Minibinder variants against a Streptomyces DUF6197 family protein

The target is a DUF6197 family protein from Streptomyces.

Target sequence: MTALLARPSAADTTRGATALVAAADLLEQEEWHPFRNPLMDAIDRAVGYVPGKGGLKAENTTLAAWDLLCLHLGCEWAGDWERQSGRTQVEVLSALRGAAKAVRG

Starting binder sequence: HLSKEEQEKLHLKRLLKIWFEKAWIAVEYAKAAGEDELAKKIVAEWAEIIAGRVKPGSHDSVKEILRKILELEIKEQKELFKLIDDMVDQ

Structure prediction before any mutation:
Amino acid sequence: MTALLARPSAADTTRGATALVAAADLLEQEEWHPFRNPLMDAIDRAVGYVPGKGGLKAENTTLAAWDLLCLHLGCEWAGDWERQSGRTQVEVLSALRGAAKAVRG
Amino acid sequence: HLSKEEQEKLHLKRLLKIWFEKAWIAVEYAKAAGEDELAKKIVAEWAEIIAGRVKPGSHDSVKEILRKILELEIKEQKELFKLIDDMVDQ
């Protein structure tokens, strides 16, 4: 393997996929909102990652989850996708769960 | 084939793009609601978090990016991401 540590490890990818499902569950319960309850905050909470205080394992997991979501959506940045006019909670939950399923296959 | 140093820079760039975007969006939302003191608090909190993760030589760049965020000078995500890339690459 090349030294592309910007790509998640297999372990980070597995944890990332689990985090995406957990984030979908959180947003389903709490109600998604692109500004008040956005994807990245839900993913961080699902991982248990707190910016500035989280360990490297949690940090790698939250980044892996974000990258998996962007890959699944075919976009460079899921934040832009999330904020598009007309975006619905059904679409957000489907994207999170779909990204996780794509990993697990 | 990336060196260890190049890998660390890419990791930091990814992390900072998330953190600065969170700050940027939160400040825009707070200011739209007329909550200027909240916007200042958001910037102060992110300044501490980000400064703890970058080398001391980047602290001035962090402050300048956050100042631009607070003053609503950044209009597009690509502008923000370029500032972050430049800061990490310096």
């Amino acid at each position: 393997m090349t030294a592309l540590l910007a790509r998640p490890s297999a372990a980070d990818t597995t944890r990332g996929a689990t985090a995406l499902v957990a984030a979908a569950d959180l947003l389903e319960q709490e109600e998604w909102h692109p500004f008040r309850n956005p994807l990245m905050d839900a993913i961080d909470r699902a991982v248990g990652y707190v910016p500035g205080k989280g360990g490297l394992k949690a940090e790698n997991t939250t980044l892996a989850a974000w990258d998996l979501l962007c890959l699944h959506l075919g976009c460079e940045w899921a934040g832009d996708w999330e904020r598009q006019s007309g975006r619905t909670q059904v679409e957000v939950l489907s994207a999170l769960r779909g990204a996780a399923k794509a990993v697990r296959g | 084939h990336l060196s260890k140093e190049e890998q660390e820079k890419l990791h930091l760039k990814r992390l900072l793009k998330i953190w600065f975007e969170k700050a940027w969006i939160a400040v825009e939302y707070a200011k739209a609601a007329g909550e200027d003191e909240l916007a200042k608090k958001i910037v102060a909190e992110w300044a501490e978090i980000i400064a703890g993760r970058v080398k001391p030589g980047s602290h001035d760049s962090v402050k300048e990016i956050l100042r631009k965020i607070l003053e609503l000078e950044i209009k597009e995500q690509k502008e923000l991401f370029k500032l972050i890339d430049d800061m990490v690459d310096q």

The structures here are computed, not measured, and so is every effect on binding, each judged from how a structure prediction model scored the interface.

1. The first variant carries tyrosine in place of Lys17. The complex formed by the target and the binder bearing this mutation is likely tighter than with the starting design, so it becomes the incumbent. Position 17 lies on the binder's first helix, where the lysine rests against the target's Trp77. Tyr17 keeps that contact and adds the target's Ala3, while the binder's Leu10 gains the target's Leu4. A plausible reason is that an aromatic ring offers the target's tryptophan more nonpolar surface than a lysine chain does.

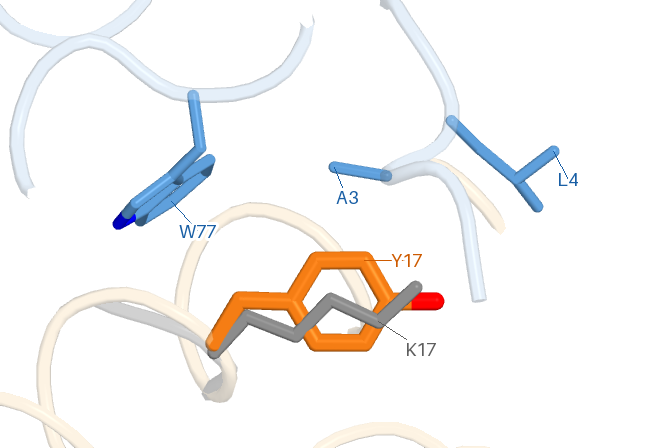
Close-up of tyrosine in place of Lys17, with the old side chain in gray, the new one in orange and the target's Ala3, Leu4 and Trp77 in blue. Throughout, dashed lines are the polar contacts of just the one model drawn; some don't hold up in repeat predictions, and the text doesn't count them.

2. The next variant has lysine in place of Arg14. When this mutation is modeled, the predicted complex is essentially unaffected, and the incumbent stays. Arg14, also on the first helix, pairs with the target's Asp67 and touches its Leu4. Lys14 keeps the salt bridge but loses Leu4. The pose shifts a little: the binder's Gln7 gains Ala6 and His11 hydrogen-bonds to the backbone of Leu5, while Leu10 loses Leu4 and His11 no longer packs against Glu59. Either positive side chain can probably answer the aspartate.

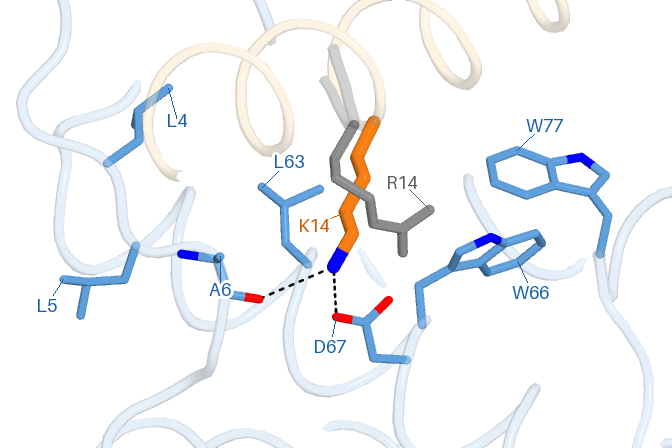
Close-up of lysine in place of Arg14, with the target's Leu4, Leu5, Ala6, Leu63, Trp66, Asp67 and Trp77.

3. Now isoleucine in place of Glu21, a first-helix position facing the target's Trp77, Asp80 and Arg83. This mutation is predicted to weaken affinity for the target, and the incumbent stays. Glu21 packs against Trp77, hydrogen-bonds to it and forms a salt bridge with Arg83, though it also sits near the like-charged Asp80. Ile21 keeps only the packing on Trp77. The binder's Gln77 picks up a hydrogen bond to Arg83, which seems not to compensate. The likely cost is polar: isoleucine's side chain can neither hydrogen-bond nor pair with a charge.

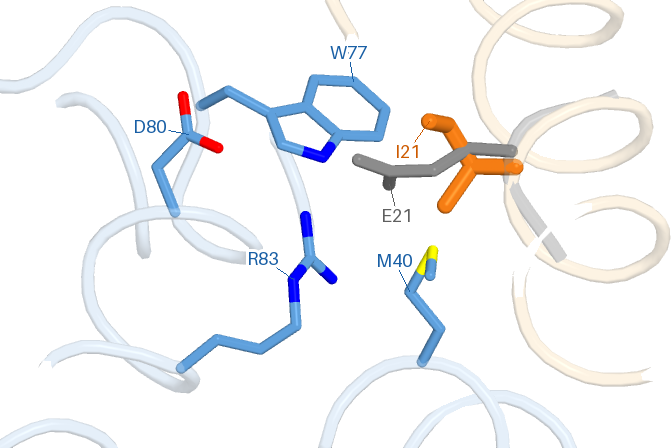
Close-up of isoleucine in place of Glu21, with the target's Met40, Trp77, Asp80 and Arg83.

4. This variant puts isoleucine in place of Lys22. Once the mutation is made, the predicted interaction with the target is severely undermined, and the incumbent stays. Lys22, on the first helix, packs against the target's Met40 and forms salt bridges with Asp41 and Asp44. With isoleucine there, the model no longer settles on a reliable placement, so there are no new contacts to interpret. The probable reason is charge: isoleucine could still suit the methionine, but it leaves two aspartates without their positive partner.

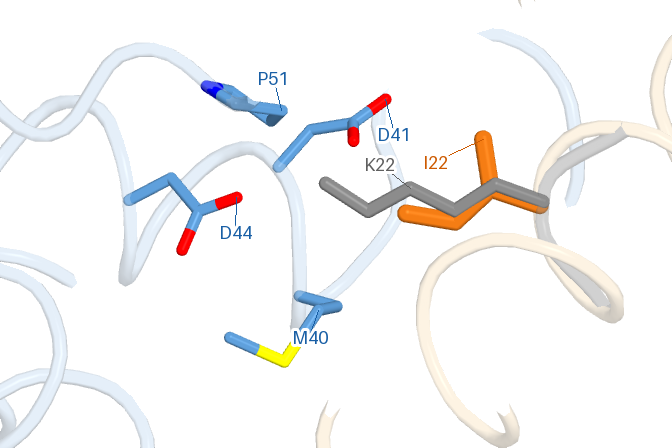
Close-up of isoleucine in place of Lys22, the variant laid onto the earlier design's pose, with the target's Met40, Asp41, Asp44 and Pro51.

5. Next comes arginine in place of Lys78, on the binder's fourth helix. What this mutation produces, where the target is concerned, is much weaker predicted binding, and the incumbent stays. Lys78 makes no steady contact with the target. Arg78 forms a salt bridge with Asp80 but comes close to Arg83, which carries the same charge. Elsewhere, Ile18 gains Leu63 and Glu21 gains Met40, but Leu10 loses Leu4, Ile25 loses Arg83 and Gln77 loses its hydrogen bond to Asp80. Repulsion from Arg83 may offset the new salt bridge, though the contacts do not fully account for so large a drop.

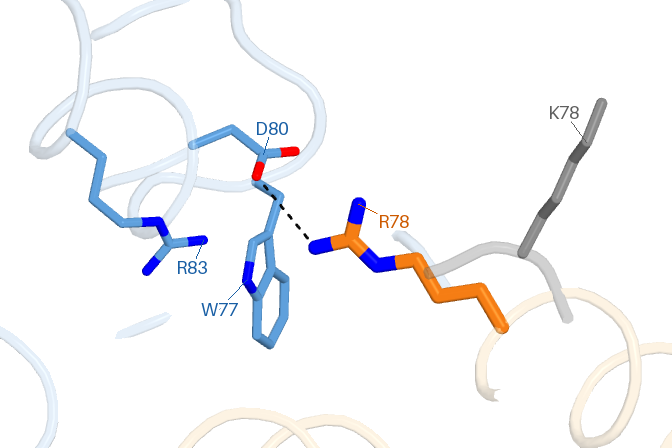
Close-up of arginine in place of Lys78, the old binder laid onto the new pose, with the target's Trp77, Asp80 and Arg83.

6. Four first-helix mutations arrive together: tyrosine in place of Leu15, tryptophan in place of Ile18, lysine in place of Trp19 and leucine in place of Lys22. The complex formed by the target and the binder bearing all four is likely far looser than with the incumbent, which stays. The original side chains touch Glu59 (Leu15), Met40, Trp66 and Trp77 (Ile18), Pro51 (Trp19), and Met40, Asp41 and Asp44 (Lys22). The variant has no dependable predicted placement. Losing the positive charge at position 22 again probably hurts, but the shares of the four cannot be separated.

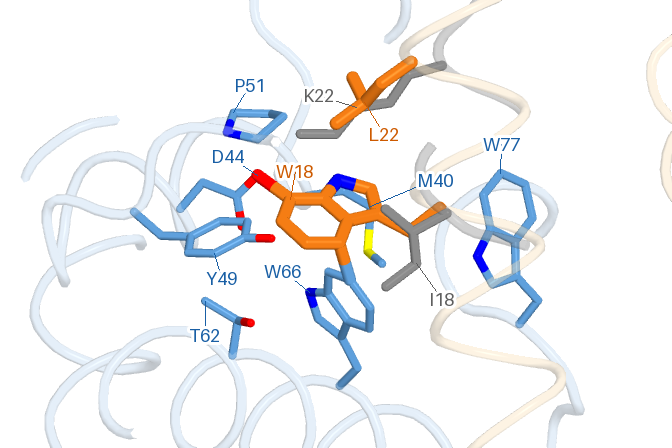
Close-up of tryptophan in place of Ile18 and leucine in place of Lys22, with the target's Met40, Asp44, Tyr49, Pro51, Thr62, Trp66 and Trp77.

7. Asparagine in place of Leu15 is tried alone. When this mutation is modeled, the complex with the target is strongly destabilized by prediction, and the incumbent stays. Leu15 lies against the target's Glu59, evidently touching the nonpolar part of that side chain. With asparagine, the binder's placement again becomes unreliable, leaving no replacement contacts to read. The likely problem is polarity, since a short amide is a poor substitute for a greasy side chain in this packed stretch of helix.

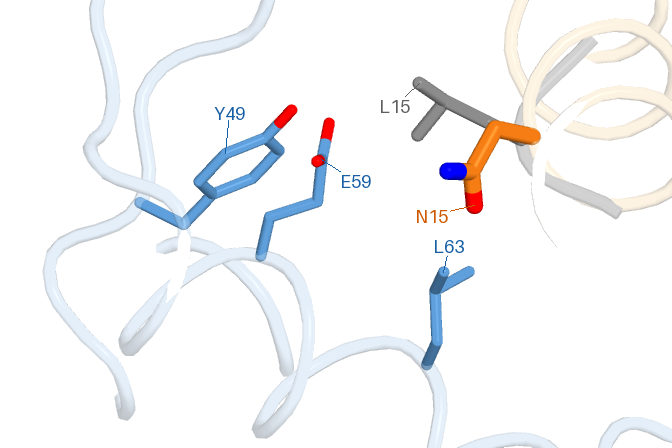
Close-up of asparagine in place of Leu15, the variant laid onto the earlier design's pose, with the target's Tyr49, Glu59 and Leu63.

8. Here methionine stands in place of Trp19, on the first helix. The mutation is predicted to weaken affinity for the target greatly, and the incumbent stays. Trp19 packs against the target's Pro51, and Met19 does too, so the contact survives in kind. Leu10 loses Leu4 and Ile18 loses Trp66, while Glu21 moves away from the like-charged Asp80. The smaller, non-aromatic methionine probably covers the proline less well, although this explains the size of the loss only in part.

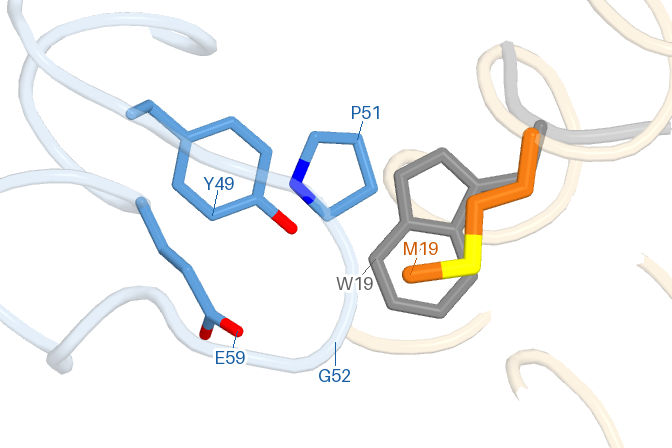
Close-up of methionine in place of Trp19, with the target's Tyr49, Pro51, Gly52 and Glu59.

9. Position 78 returns, with phenylalanine in place of Lys78. Once this mutation is made, the predicted interaction with the target is undermined, and the incumbent stays. Neither the lysine nor the phenylalanine makes a steady contact with the target, and no other contact is seen to change. The interface therefore offers no explanation for the result.

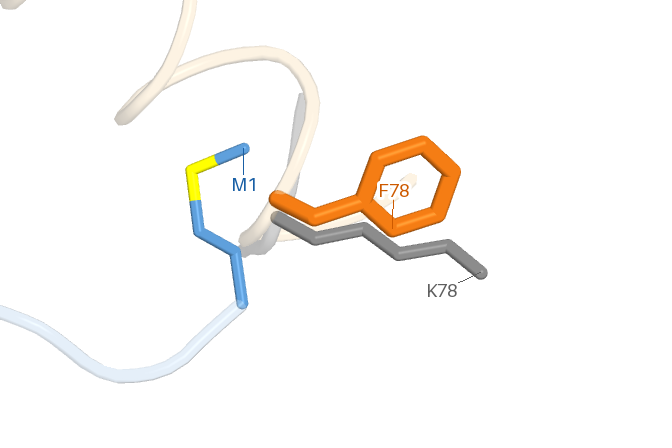
Close-up of phenylalanine in place of Lys78, with the target's Met1.

10. Position 21 is also revisited, with tyrosine in place of Glu21. What this mutation produces, where the target is concerned, is tighter predicted binding, and the variant becomes the incumbent. Tyr21 packs against Met40, Trp77 and Gly79, and hydrogen-bonds to the side chains of Asp80 and Arg83 and to the backbone of Gly79 and Asp80. The binder's Glu28 now forms a salt bridge with Arg83, and Leu10 gains Leu5, while Gln77 loses its hydrogen bond to Asp80. Tyrosine probably suits this spot because it joins an aromatic ring to a polar hydroxyl, whereas isoleucine could only pack.

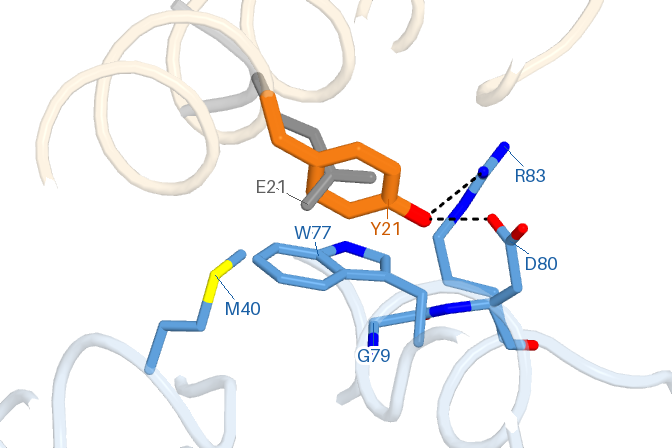
Close-up of tyrosine in place of Glu21, with the target's Met40, Trp77, Gly79, Asp80 and Arg83.

11. Four mutations are combined: lysine in place of Arg14, arginine in place of Ile18, tyrosine in place of Arg53 and serine in place of Glu76. The complex formed by the target and the binder bearing them is likely tighter than with the incumbent, and it takes over that role. Lys14 keeps Leu63 and the Asp67 salt bridge and adds a hydrogen bond to the backbone of Ala6. Arg18 gives up Trp66 but holds Trp77, gains Met40, pairs with Asp44 and hydrogen-bonds to Thr62. On the second helix, Tyr53 trades a salt bridge with Glu59 for packing on Gly52. The binder's residue 76, in a loop, touches nothing steadily before or after. Arg18's new charge pairing is a likely contributor, but this variant alone cannot divide the credit.

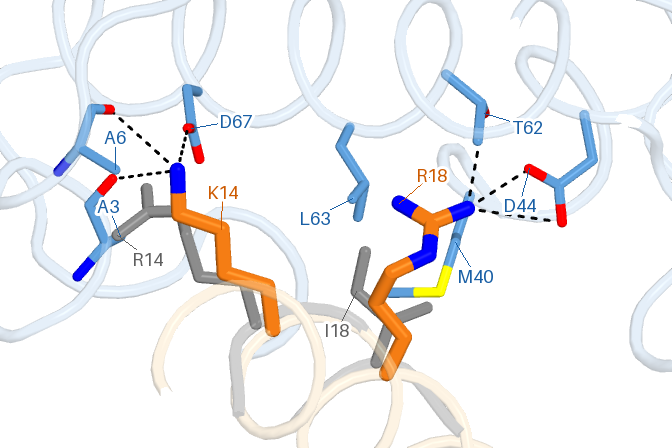
Close-up of arginine in place of Ile18 and lysine in place of Arg14, with the target's Ala3, Ala6, Met40, Asp44, Thr62, Leu63 and Asp67.

12. Another group of four follows: tyrosine in place of Leu2, tyrosine in place of Leu15, glutamine in place of Tyr29 and methionine in place of Ile49. When they are modeled together, the complex with the target is strongly destabilized by prediction, and the incumbent stays. Tyr2 loses Leu5. Tyr15 keeps Glu59 and Leu63 and adds a hydrogen bond to Asn60. Gln29 stays on Phe35, with a hydrogen bond to its backbone, but loses Arg36. Met49 packs on Gly52. Elsewhere, His11 loses Glu59 and Leu10 loses Ala6. The lost contacts probably outweigh the gains, but no single mutation can be blamed.

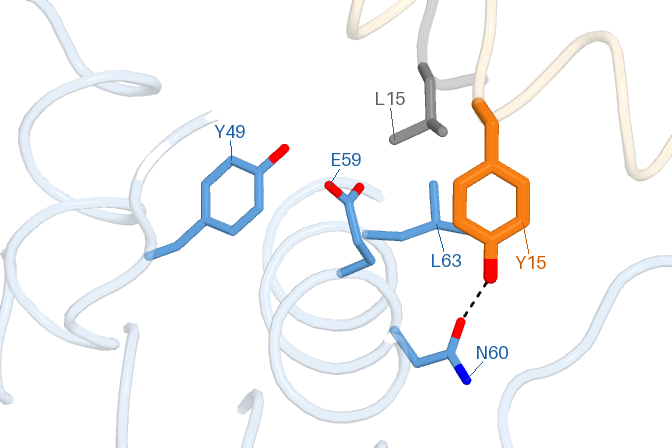
Close-up of tyrosine in place of Leu15, with the target's Tyr49, Glu59, Asn60 and Leu63.

13. On the fourth helix, phenylalanine goes in place of Gln77. This mutation is predicted to leave affinity for the target about as it was, and the incumbent stays. Gln77 packs against the target's Trp77 and hydrogen-bonds to its Glu76. Phe77 packs against Glu76, Trp77 and Asp80, but Arg18 loses Trp77 and Tyr21 loses its hydrogen bond to the Asp80 side chain. Extra aromatic surface seems to be balanced by lost polar contacts.

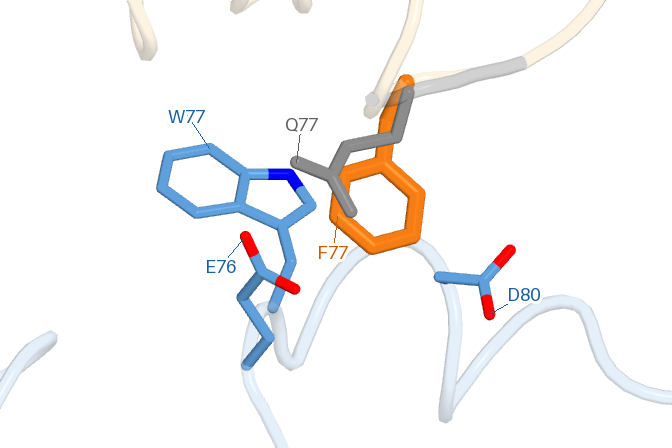
Close-up of phenylalanine in place of Gln77, with the target's Glu76, Trp77 and Asp80.

14. This variant has isoleucine in place of Arg18, restoring the original residue there alone. Once the mutation is made, the predicted interaction with the target is undermined, and the incumbent stays. Ile18 packs against Trp66 and Trp77 but loses Met40, the Asp44 salt bridge and the Thr62 hydrogen bond. Tyr21 regains Met40 and Ile49 regains Pro51, while Gln77 loses Glu76. The missing charge pairing with Asp44 is the likeliest cost. The comparison also indicates that Arg18 matters to the incumbent's predicted advantage.

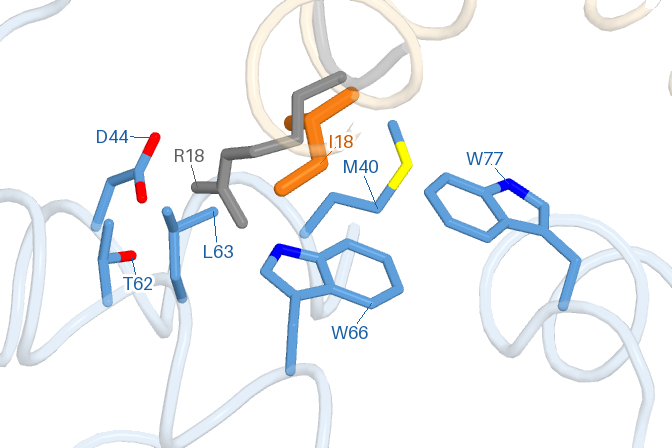
Close-up of isoleucine in place of Arg18, with the target's Met40, Asp44, Thr62, Leu63, Trp66 and Trp77.

15. Serine in place of Gln77 comes next. What this mutation produces, where the target is concerned, is predicted binding much like the incumbent's, and the incumbent stays. The smaller Ser77 gives up both the packing on Trp77 and the hydrogen bond to Glu76, and makes a hydrogen bond to Asp80 instead. One polar contact appears to stand in for another, at a position that seems to carry little of the interface.

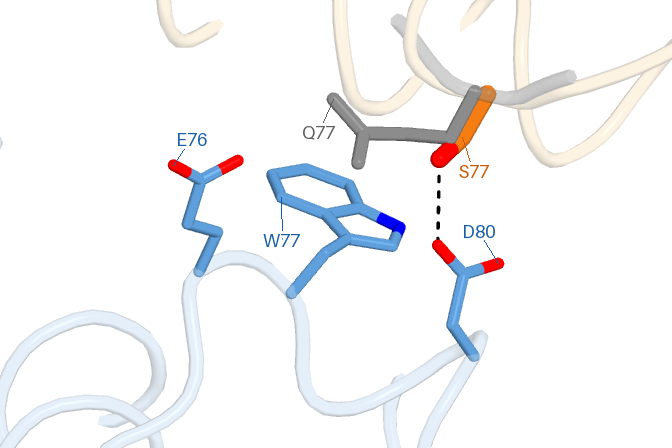
Close-up of serine in place of Gln77, with the target's Glu76, Trp77 and Asp80.

16. Last is glutamate in place of Tyr53, on the second helix. The complex formed by the target and the binder bearing this mutation is likely no different from the incumbent, which stays. Tyr53 packs against the target's Gly52, and Glu53 makes no steady contact, while the neighboring Ile49 regains Pro51. Glycine has no side chain to grip, so the tyrosine's contact was probably worth little.

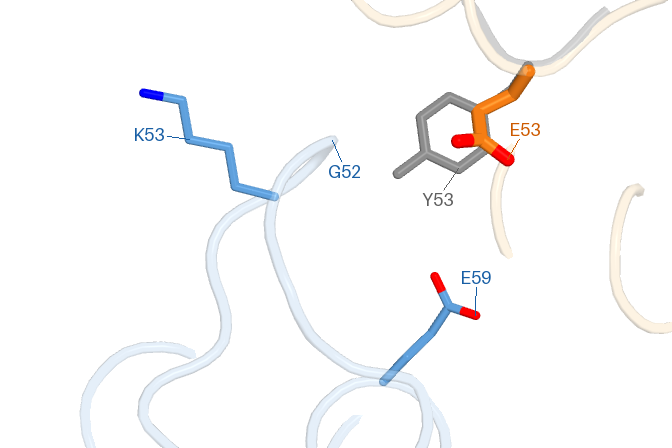
Close-up of glutamate in place of Tyr53, with the target's Gly52, Lys53 and Glu59.

The best design overall is therefore the variant from paragraph 11, which carries Lys14, Tyr17, Arg18, Tyr21, Tyr53 and Ser76. It is predicted to bind far better than the starting design.

Final binder sequence: HLSKEEQEKLHLKKLLYRWFYKAWIAVEYAKAAGEDELAKKIVAEWAEIIAGYVKPGSHDSVKEILRKILELEIKSQKELFKLIDDMVDQ

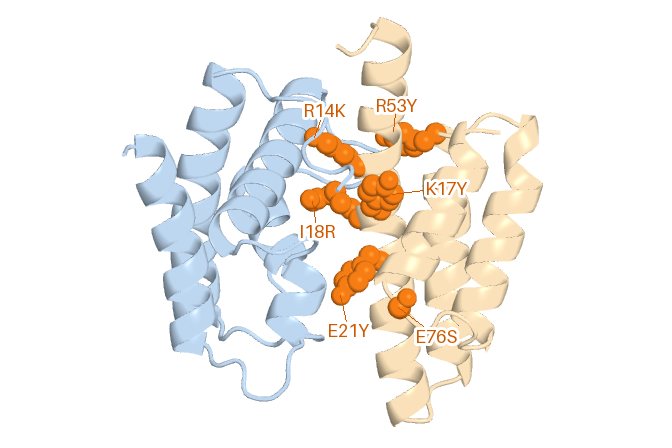
The whole final complex, with the target in pale blue, the binder in pale orange and the side chains that differ from the start as orange spheres.

What this target wants from a binder

The predictions favor a first helix that carries most of the interface and matches the target's mix of acidic and nonpolar residues. Position 22 calls for a positive side chain, lysine here, facing Asp41 and Asp44; a greasy replacement is predicted to be very costly. Position 18 favors arginine, which reaches Asp44 and Thr62, over isoleucine. Position 14 accepts lysine or arginine opposite Asp67.

Around the target's Trp77, tyrosine is favored over lysine at position 17, and at position 21 over both glutamate and isoleucine, apparently because that spot rewards a ring and a hydroxyl together. Position 19 favors tryptophan against Pro51, with methionine a poor stand-in. Position 15 favors leucine over asparagine; tyrosine there appeared only within losing groups, so its own effect remains open.

Positions 77 and 53 look tolerant and are reasonable places to vary for other purposes. Position 78 is best left as lysine, since arginine and phenylalanine are both predicted to hurt, for reasons the contacts do not settle. Above all, the predictions advise against removing positive charge that faces the aspartates, or putting a small polar side chain where the first helix packs closely.